Engineer: The target is an ABC transporter-related protein from Halanaerobiales, possibly just one domain of it.

Target sequence: MANIIEIKNLKKIINNKLILKGVSLNIPQGSIFGLIGPNGAGKTTLIRHLLGLYKPTEGQILIMSNSERHIKNKIGFMLHATGLYPVLTCYQNLDLYATIYNLNNSEKKINNILKTVGLLNRKNDRVAELSKGMKQKLVLARALLHEPEILILDEPTVGLEIEMKVWFRNFIKTFVDDKLRTVIISSHELSELEKICTHVAIIRDGMIVKQYRKNELPTDVSLEDLYLKSGGEMS

Starting nanobody sequence: QVQLQESGGGLVQAGGSLRLSCKASGIFLSFYDVTWYRQAPGKERELVALIKFFGGTATVDSVKGRFTISRDNVQNTVYLEMNNLKPEDTAVYYCNAMSSVFGSEYWGQGTQVTVSS

Co-folded model of the target and the binder:
Amino acid sequence: MANIIEIKNLKKIINNKLILKGVSLNIPQGSIFGLIGPNGAGKTTLIRHLLGLYKPTEGQILIMSNSERHIKNKIGFMLHATGLYPVLTCYQNLDLYATIYNLNNSEKKINNILKTVGLLNRKNDRVAELSKGMKQKLVLARALLHEPEILILDEPTVGLEIEMKVWFRNFIKTFVDDKLRTVIISSHELSELEKICTHVAIIRDGMIVKQYRKNELPTDVSLEDLYLKSGGEMS
Amino acid sequence: QVQLQESGGGLVQAGGSLRLSCKASGIFLSFYDVTWYRQAPGKERELVALIKFFGGTATVDSVKGRFTISRDNVQNTVYLEMNNLKPEDTAVYYCNAMSSVFGSEYWGQGTQVTVSS
């Protein structure tokens, strides 16, 4: 099984605190990879390294054979803050990204992705007028506009209604159906990840404490059970 | 203390060029999406150009091909190169830095650009 991301002994010091304490992790191509852990465990810090926002203090990260020049074209992302421009329309927000990614036939691609996320009838609405759920749909559309091979989602459904969470899970399953595209999802909502993840890593206090393939677990063992048990396995 | 300081504005004749600078202190602009906005008298503030934290750039259609945004991480400065200026480009230009990572947002005080015919 080929790994699309390899992380080797990643350490990170921020403000004189060791936030990542030697993280090693492999993410298989075609997986829905769940990164679970409590708030402050290092999930977001790890994701920021995958996006090139942080440089490792020690260790290394290999993404698709270490081609940093190609990373922005291969990765779509949703982060803590939306990064949307409230004074611009839905269409205009996506058009800025079409320019950034140098996309051909951008008008057609923008209309298609807006239709896919259910915002086509709002394409000329300013983002300032959108609900929180609609903003999240627009961020997802933006993340997908350039047809990435890797989708990185940092707590993508926190604070959203159940119908939006269901919609999001179904979309993610469809996105990886070809087994060529890969999704990485950070969350502390274990029940949501359990419904879609193929692989899971548990992070606590800046360390990967356990990794599992979902299909290798007994059917009567939940991610919640594994998460709670992992807190005791270090003792 | 975080500060964004714009400079390089002034009076220029139509067809001329200016280079605006946005220099930061208290933050590293390489971690931020930096956006130039402008506001003409009696009009709403409008987005002009942006550079994302990962290096991607974009400009709005009204200035496409005339304005170029760039970043110098050593100088901790973002530039807006404005060529073939038109009277309708007359405005106060503002630098904005926003982080998807930190959730923070900062504004400069603005610099006046006046394009005479």
């Amino acid at each position: 099984m080929a790994n699309i991301i390899e992380i080797k002994n990643l350490k990170k010091i921020i403000n004189n605190k060791l936030i990542l304490k030697g993280v090693s992790l492999n993410i298989p191509q075609g997986s829905i990879f769940g990164l679970i852990g409590p708030n402050g465990a290092g999930k977001t810090t790890l994701i920021r390294h995958l996006l090139g926002l942080y440089k490792p203090t020690e260790g290394q990260i290999l993404i698709m054979s270490n081609s940093e020049r190609h990373i922005k074209n291969k990765i779509g992302f949703m982060l803590h803050a939306t990064g949307l421009y409230p004074v611009l329309t839905c269409y205009q927000n996506l058009d800025l990204y079409a320019t950034i990614y140098n996309l051909n036939n951008s008008e057609k691609k923008i209309n298609n992705i807006l239709k896919t996320v259910g915002l086509l009838n709002r394409k000329n609405d300013r983002v300032a007028e959108l609900s929180k759920g609609m903003k999240q749909k627009l961020v997802l559309a933006r993340a997908l506009l350039h047809e990435p091979e890797i989708l990185i989602l940092d707590e993508p459904t926190v604070g959203l209604e159940i119908e939006m969470k269901v919609w999001f899970r179904n979309f993610i399953k469809t996105f990886v159906d070809d087994k060529l595209r890969t999704v990485i999802i950070s969350s502390h909502e274990l029940s949501e990840l359990e419904k879609i993840c193929t692989h899971v890593a548990i992070i606590r206090d800046g360390m990967i404490v356990k990794q599992y393939r979902k299909n290798e677990l007994p059917t009567d063992v939940s991610l919640e059970d594994l998460y709670l048990k992992s807190g005791g396995e270090m003792s | 203390q975080v500060q964004l300081q714009e400079s390089g504005g002034g009076l220029v004749q139509a067809g001329g060029s200016l280079r605006l600078s946005c220099k930061a202190s208290g933050i590293f602009l390489s971690f931020y999406d930096v956006t130039w906005y402008r506001q003409a008298p009696g009009k709403e503030r409008e987005l002009v150009a942006l550079i994302k934290f990962f290096g991607g750039t974009a400009t709005v259609d009204s200035v496409k091909g005339r304005f170029t945004i760039s970043r110098d991480n050593v100088q901790n400065t973002v530039y807006l190169e404005m060529n073939n200026l038109k009277p309708e480009d007359t405005a106060v230009y503002y630098c904005n830095a926003m982080s998807s990572v930190f959730g923070s947002e900062y504004w400069g005080q603005g610099t006046q650009v006046t394009v005479s015919s």

Analyst: All structures and binding effects discussed here are computed, not measured.

Engineer: The first step is K52Y in the binder's CDR2, numbering sequentially along each chain. What happens?

Analyst: Lys52 hydrogen-bonds to the target's Tyr85 and Tyr97 and lies against Tyr97 and Ile100. The mutation is disfavored by the calculation, so the starting design remains the running best. No reliable binding pose emerges, perhaps because a bulky, rigid ring fits poorly here.

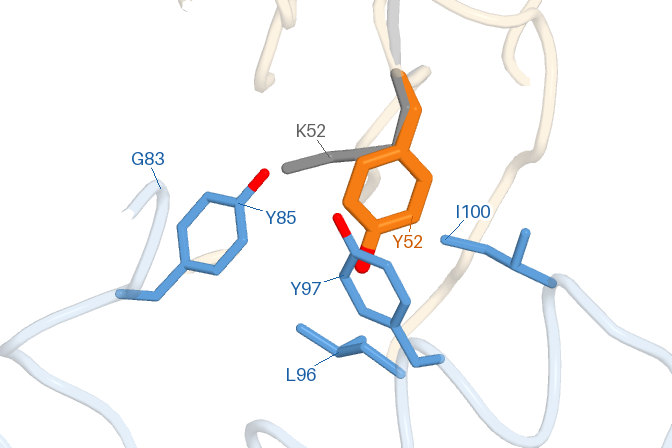
K52Y overlaid on the earlier pose, with the old side chain gray, the new one orange, and target residues including Tyr85, Tyr97 and Ile100 blue. Only one of the repeated predictions is pictured each time, with dashes for its possible hydrogen bonds; the text follows the consensus of the predictions, so the two can differ.

Engineer: What about G56L and A58G together, also in CDR2?

Analyst: Gly56 only grazes target Ile100, while Ala58 rests on target Leu96. The pair is strongly disfavored and is dropped. The variant cannot be placed with confidence. Leucine may crowd the loop, or losing alanine's methyl group may weaken packing, but the effects cannot be separated.

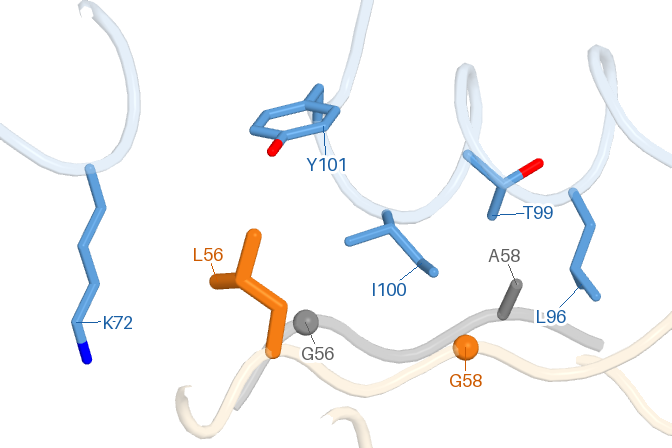
G56L and A58G, with target Lys72, Leu96, Thr99, Ile100 and Tyr101.

Engineer: And V101F in CDR3?

Analyst: Val101 touches target Arg48 and Leu53, with a backbone hydrogen bond to Arg48. This variant is expected to be a stronger binder and becomes the running best. Phe101 keeps those interactions and also reaches target Leu51 and Leu79, so its ring probably fills hydrophobic space that valine leaves empty.

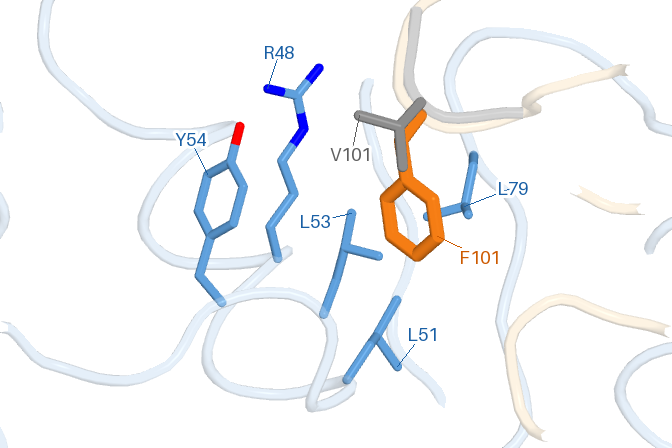
V101F among target Arg48, Leu51, Leu53, Tyr54 and Leu79.

Engineer: How does F53W in CDR2 fare alongside F102W in CDR3?

Analyst: Phe53 sits against target Phe77, and Phe102 against target Arg48. The calculation disfavors the combination, and both phenylalanines stay. Trp53 adds target Leu51 and Leu53 to its contacts, while Trp102 still meets Arg48. Those contacts do not explain the setback.

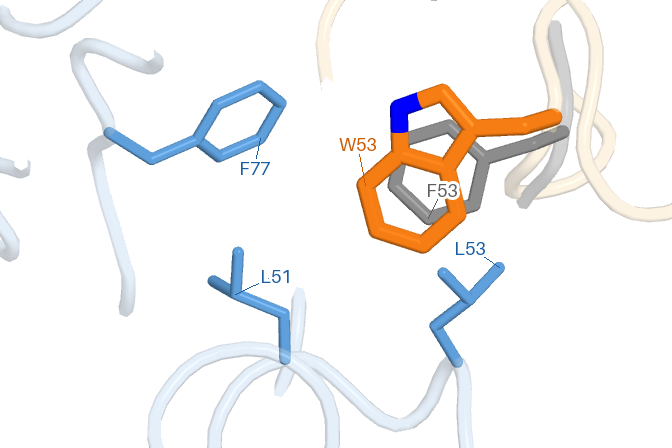
F53W beside target Leu51, Leu53 and Phe77.

Engineer: What does F54Q do in CDR2?

Analyst: Phe54 nestles against target Lys72, Phe77 and Ile100, with a backbone hydrogen bond to Lys72. A much weaker binder is expected, so the running best stands. The glutamine variant has no dependable pose, which suggests that a flexible polar amide cannot replace the ring on this largely nonpolar surface.

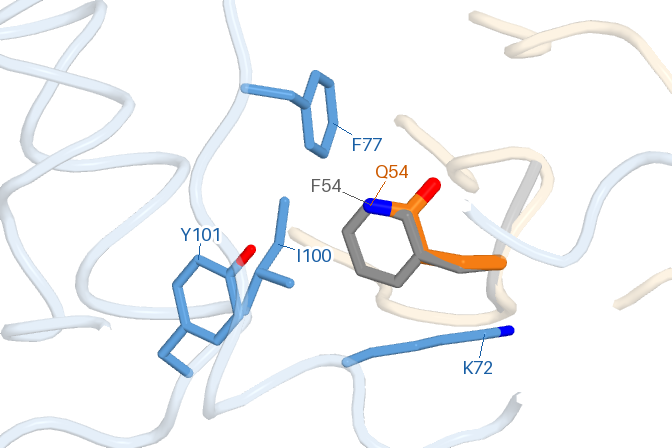
F54Q overlaid on the earlier pose, with target Lys72, Phe77, Ile100 and Tyr101.

Engineer: And next door, F53M?

Analyst: That replaces the ring touching target Phe77. It is heavily disfavored by the calculation, and Phe53 is retained. The binder's placement becomes uncertain. Since methionine is also hydrophobic, the position seems to need something more specific, probably a broad, flat aromatic face.

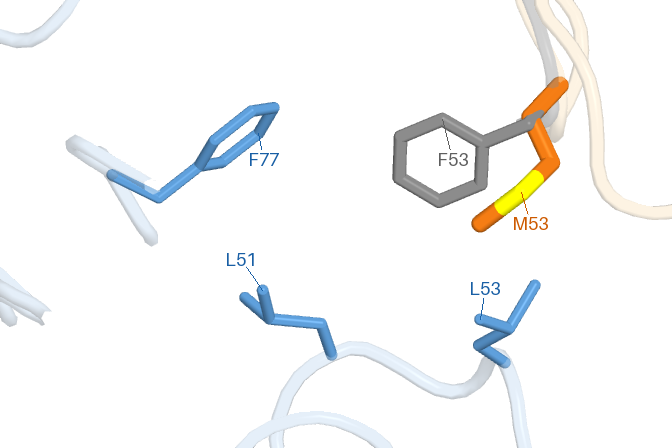
F53M overlaid on the earlier pose, near target Leu51, Leu53 and Phe77.

Engineer: Back at binder position 52, what comes of K52L?

Analyst: In the running best, Lys52 hydrogen-bonds to target Tyr97 and touches both it and Ile100. The calculation strongly favors the mutation, making this the new running best. Leu52 keeps the packing without the hydrogen bond, while binder Leu47 gains contact with target Leu96, and binder Ala58 with target Ile100. A likely reason is that leucine avoids the cost of partly burying a charge, without bringing tyrosine's bulk.

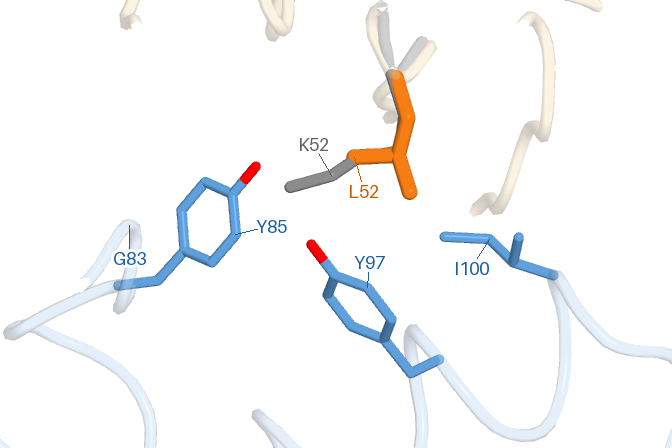
K52L with target Gly83, Tyr85, Tyr97 and Ile100.

Engineer: What if F53W is made alone?

Analyst: Phe53 now contacts target Leu53 and Phe77. Predicted binding is about the same, and the running best is unchanged. Trp53 additionally reaches target Leu51, but binder Thr35 loses a hydrogen bond to target Tyr85, possibly offsetting the gain. This hints that F102W is the liability in the earlier pair, although that design also differs at position 52.

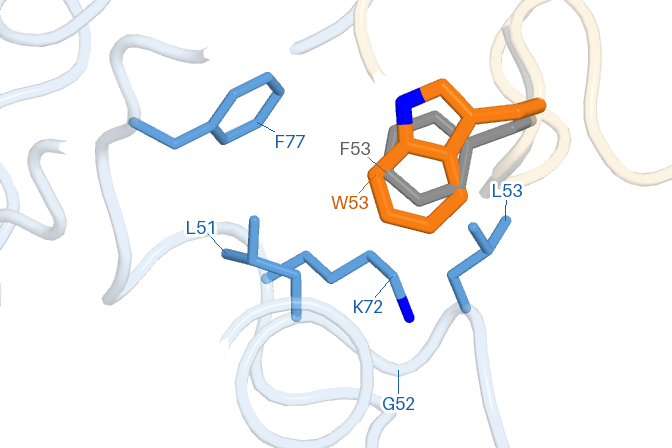
F53W with target Leu51, Gly52, Leu53, Lys72 and Phe77.

Engineer: How about F102P in CDR3?

Analyst: Phe102 leans on target Arg48. With proline, the design is expected to be a weaker binder and is set aside. Pro102 only brushes target Arg48 and His80. Binder Phe54 gains a backbone hydrogen bond to target Lys72 and binder Phe101 reaches target Thr44, but binder Leu47 loses target Leu96. Proline probably covers the arginine less well, and may also constrain the loop.

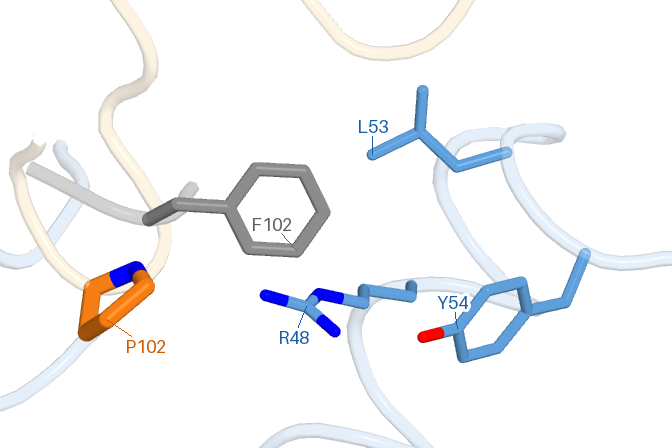
F102P near target Arg48, Leu53 and Tyr54.

Engineer: What is the effect of L50D in CDR2?

Analyst: Leu50 lies against target Tyr85 and Leu96. Aspartate is sharply disfavored by the calculation, so leucine stays. No trustworthy pose is found. Pressing a carboxylate onto this hydrophobic patch would likely strip away its water without supplying a compensating charge.

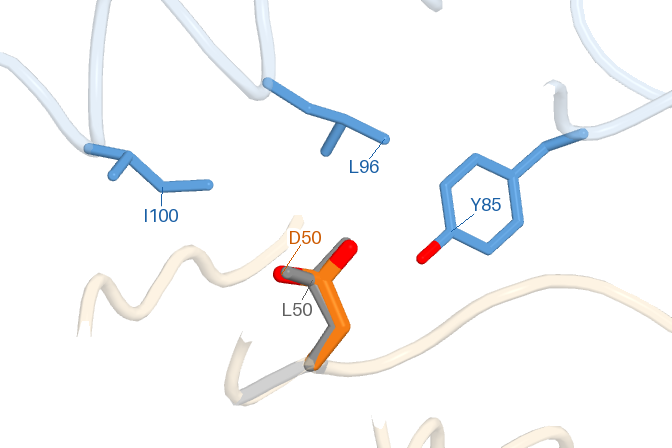
L50D overlaid on the earlier pose, with target Tyr85, Leu96 and Ile100.

Engineer: The next step pairs V34T in CDR1 with L52N. How does it compare?

Analyst: Val34 has no consistent target contact, and Leu52 touches target Tyr97 and Ile100. The pair is favored by the calculation, and both mutations enter the running best. Thr34 likewise makes no lasting contact, and Asn52 retains only Ile100. Binder Leu47 picks up target Leu88, and binder Leu50 picks up target Ile100. Meanwhile, binder Thr35 loses its hydrogen bond to target Tyr85, and binder Phe54 and Ala58 part from target Phe77 and Ile100, respectively.

These exchanges offer no clear explanation, and neither mutation can be credited alone. The result is compatible with position 52 preferring a modestly sized, uncharged side chain, whether or not it is hydrophobic.

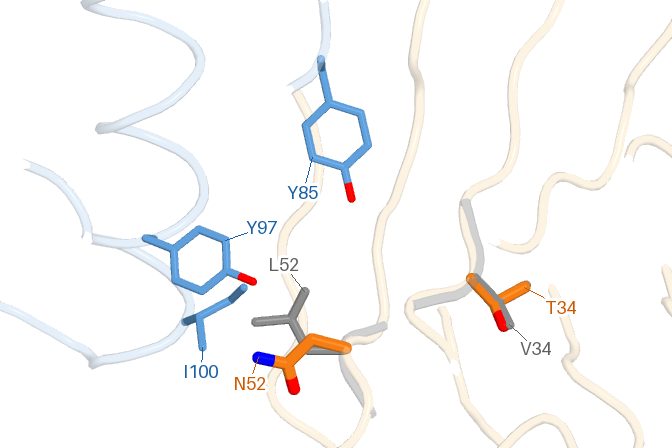
L52N and V34T, with target Tyr85, Tyr97 and Ile100.

Engineer: What happens with F101M?

Analyst: Phe101 contacts target Arg48, Leu51, Leu53 and Leu79, and has its backbone hydrogen bond to Arg48. A weaker binder is expected, so Phe101 is kept. Met101 touches only Arg48 and Leu79 and lacks that bond. Binder Phe54 regains target Phe77 and binder Ser100 forms a backbone hydrogen bond with target His80, while binder Leu47 loses target Leu88. Like valine, methionine seems to fill the leucine cluster less fully than the ring does.

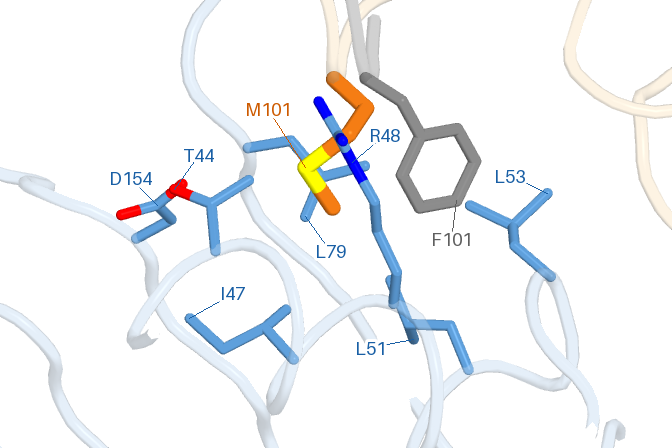
F101M among target residues including Arg48, Leu51, Leu53 and Leu79.

Engineer: And F31Y in CDR1 combined with F53H?

Analyst: Phe31 rests on target Leu53 and Tyr54, and Phe53 on target Leu53 and Phe77. This step is strongly disfavored, leaving the running best in place. Tyr31 keeps the same partners, but His53 holds only Phe77. Binder Asp33 gains a hydrogen bond to target Tyr97 and binder Phe102 reaches target Leu53, while binder Thr35 comes away from target Tyr85. Histidine's smaller, more polar ring may suit the patch poorly, though the added hydroxyl at position 31 could contribute.

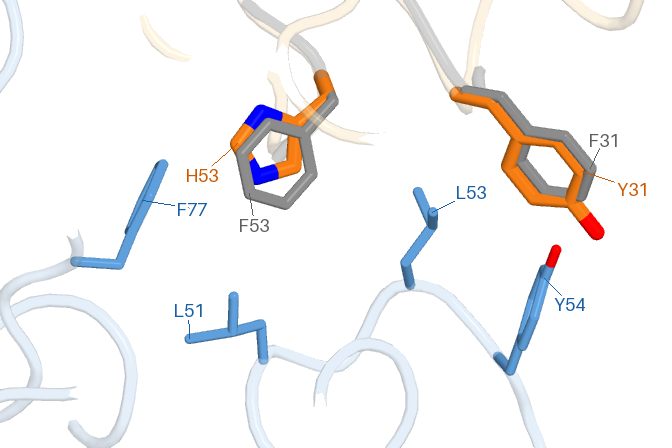
F31Y and F53H beside target Leu51, Leu53, Tyr54 and Phe77.

Engineer: What about F53L with A58S?

Analyst: Phe53 again starts against target Leu53 and Phe77, and Ala58 against target Leu96 and Thr99. The variant is expected to be a far weaker binder, and neither mutation is carried forward. The new leucine loses Phe77, while Ser58 keeps its neighbors and hydrogen-bonds to the backbone of Leu96. Binder Phe54 shifts from target Ile100 and Tyr101 to target Leu51, Leu53 and Phe77, and binder Phe101 loses its backbone hydrogen bond to target Arg48. Removing the ring at position 53 may drive this rearrangement, in keeping with F53M, but the serine's share is unknown.

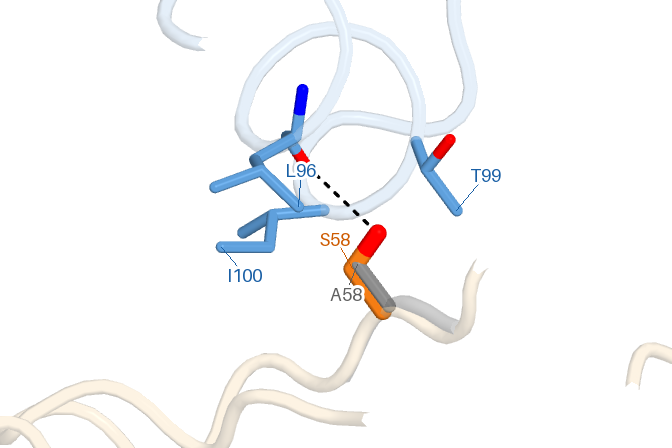
A58S with target Leu96, Thr99 and Ile100.

Engineer: Which design comes out best overall?

Analyst: The one carrying V34T, K52N and V101F relative to the start. It is expected to be a much stronger binder than the starting nanobody, and its interface is predicted with confidence.

Final sequence: QVQLQESGGGLVQAGGSLRLSCKASGIFLSFYDTTWYRQAPGKERELVALINFFGGTATVDSVKGRFTISRDNVQNTVYLEMNNLKPEDTAVYYCNAMSSFFGSEYWGQGTQVTVSS

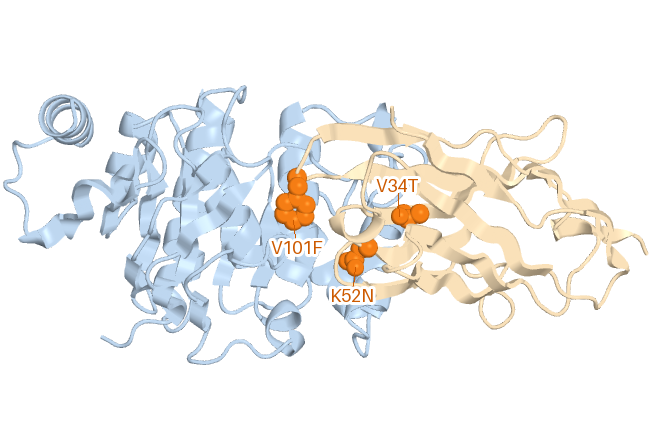
The whole final complex, with the target pale blue, the binder pale orange and side chains that differ from the start as orange spheres.

Engineer: So what does this target want from a binder?

Analyst: The predictions favor aromatic coverage of a largely hydrophobic surface. Binder Phe101 spans target Arg48, Leu51, Leu53 and Leu79, and binder Phe102 also covers Arg48. Binder Phe53 meets target Leu53 and Phe77, where tryptophan is tolerated without benefit, and binder Phe54 meets target Lys72, Ile100 and Tyr101.

Around target Tyr85, Leu96 and Ile100, they favor leucine at binder position 50 and a modest, uncharged residue at 52: leucine, or asparagine when accompanied by Thr34. The modelled interface also includes packing by binder Phe31, Leu47 and Ala58, and a salt bridge from binder Glu44 to target Arg126, though no step isolates their contributions.

The predictions argue against aspartate at binder position 50, lysine or tyrosine at 52, and proline at 102. They also disfavor trading the rings at 53, 54 and 101 for smaller, more flexible or more polar side chains. Extra contacts alone are a poor guide, since several disfavored variants gain them too.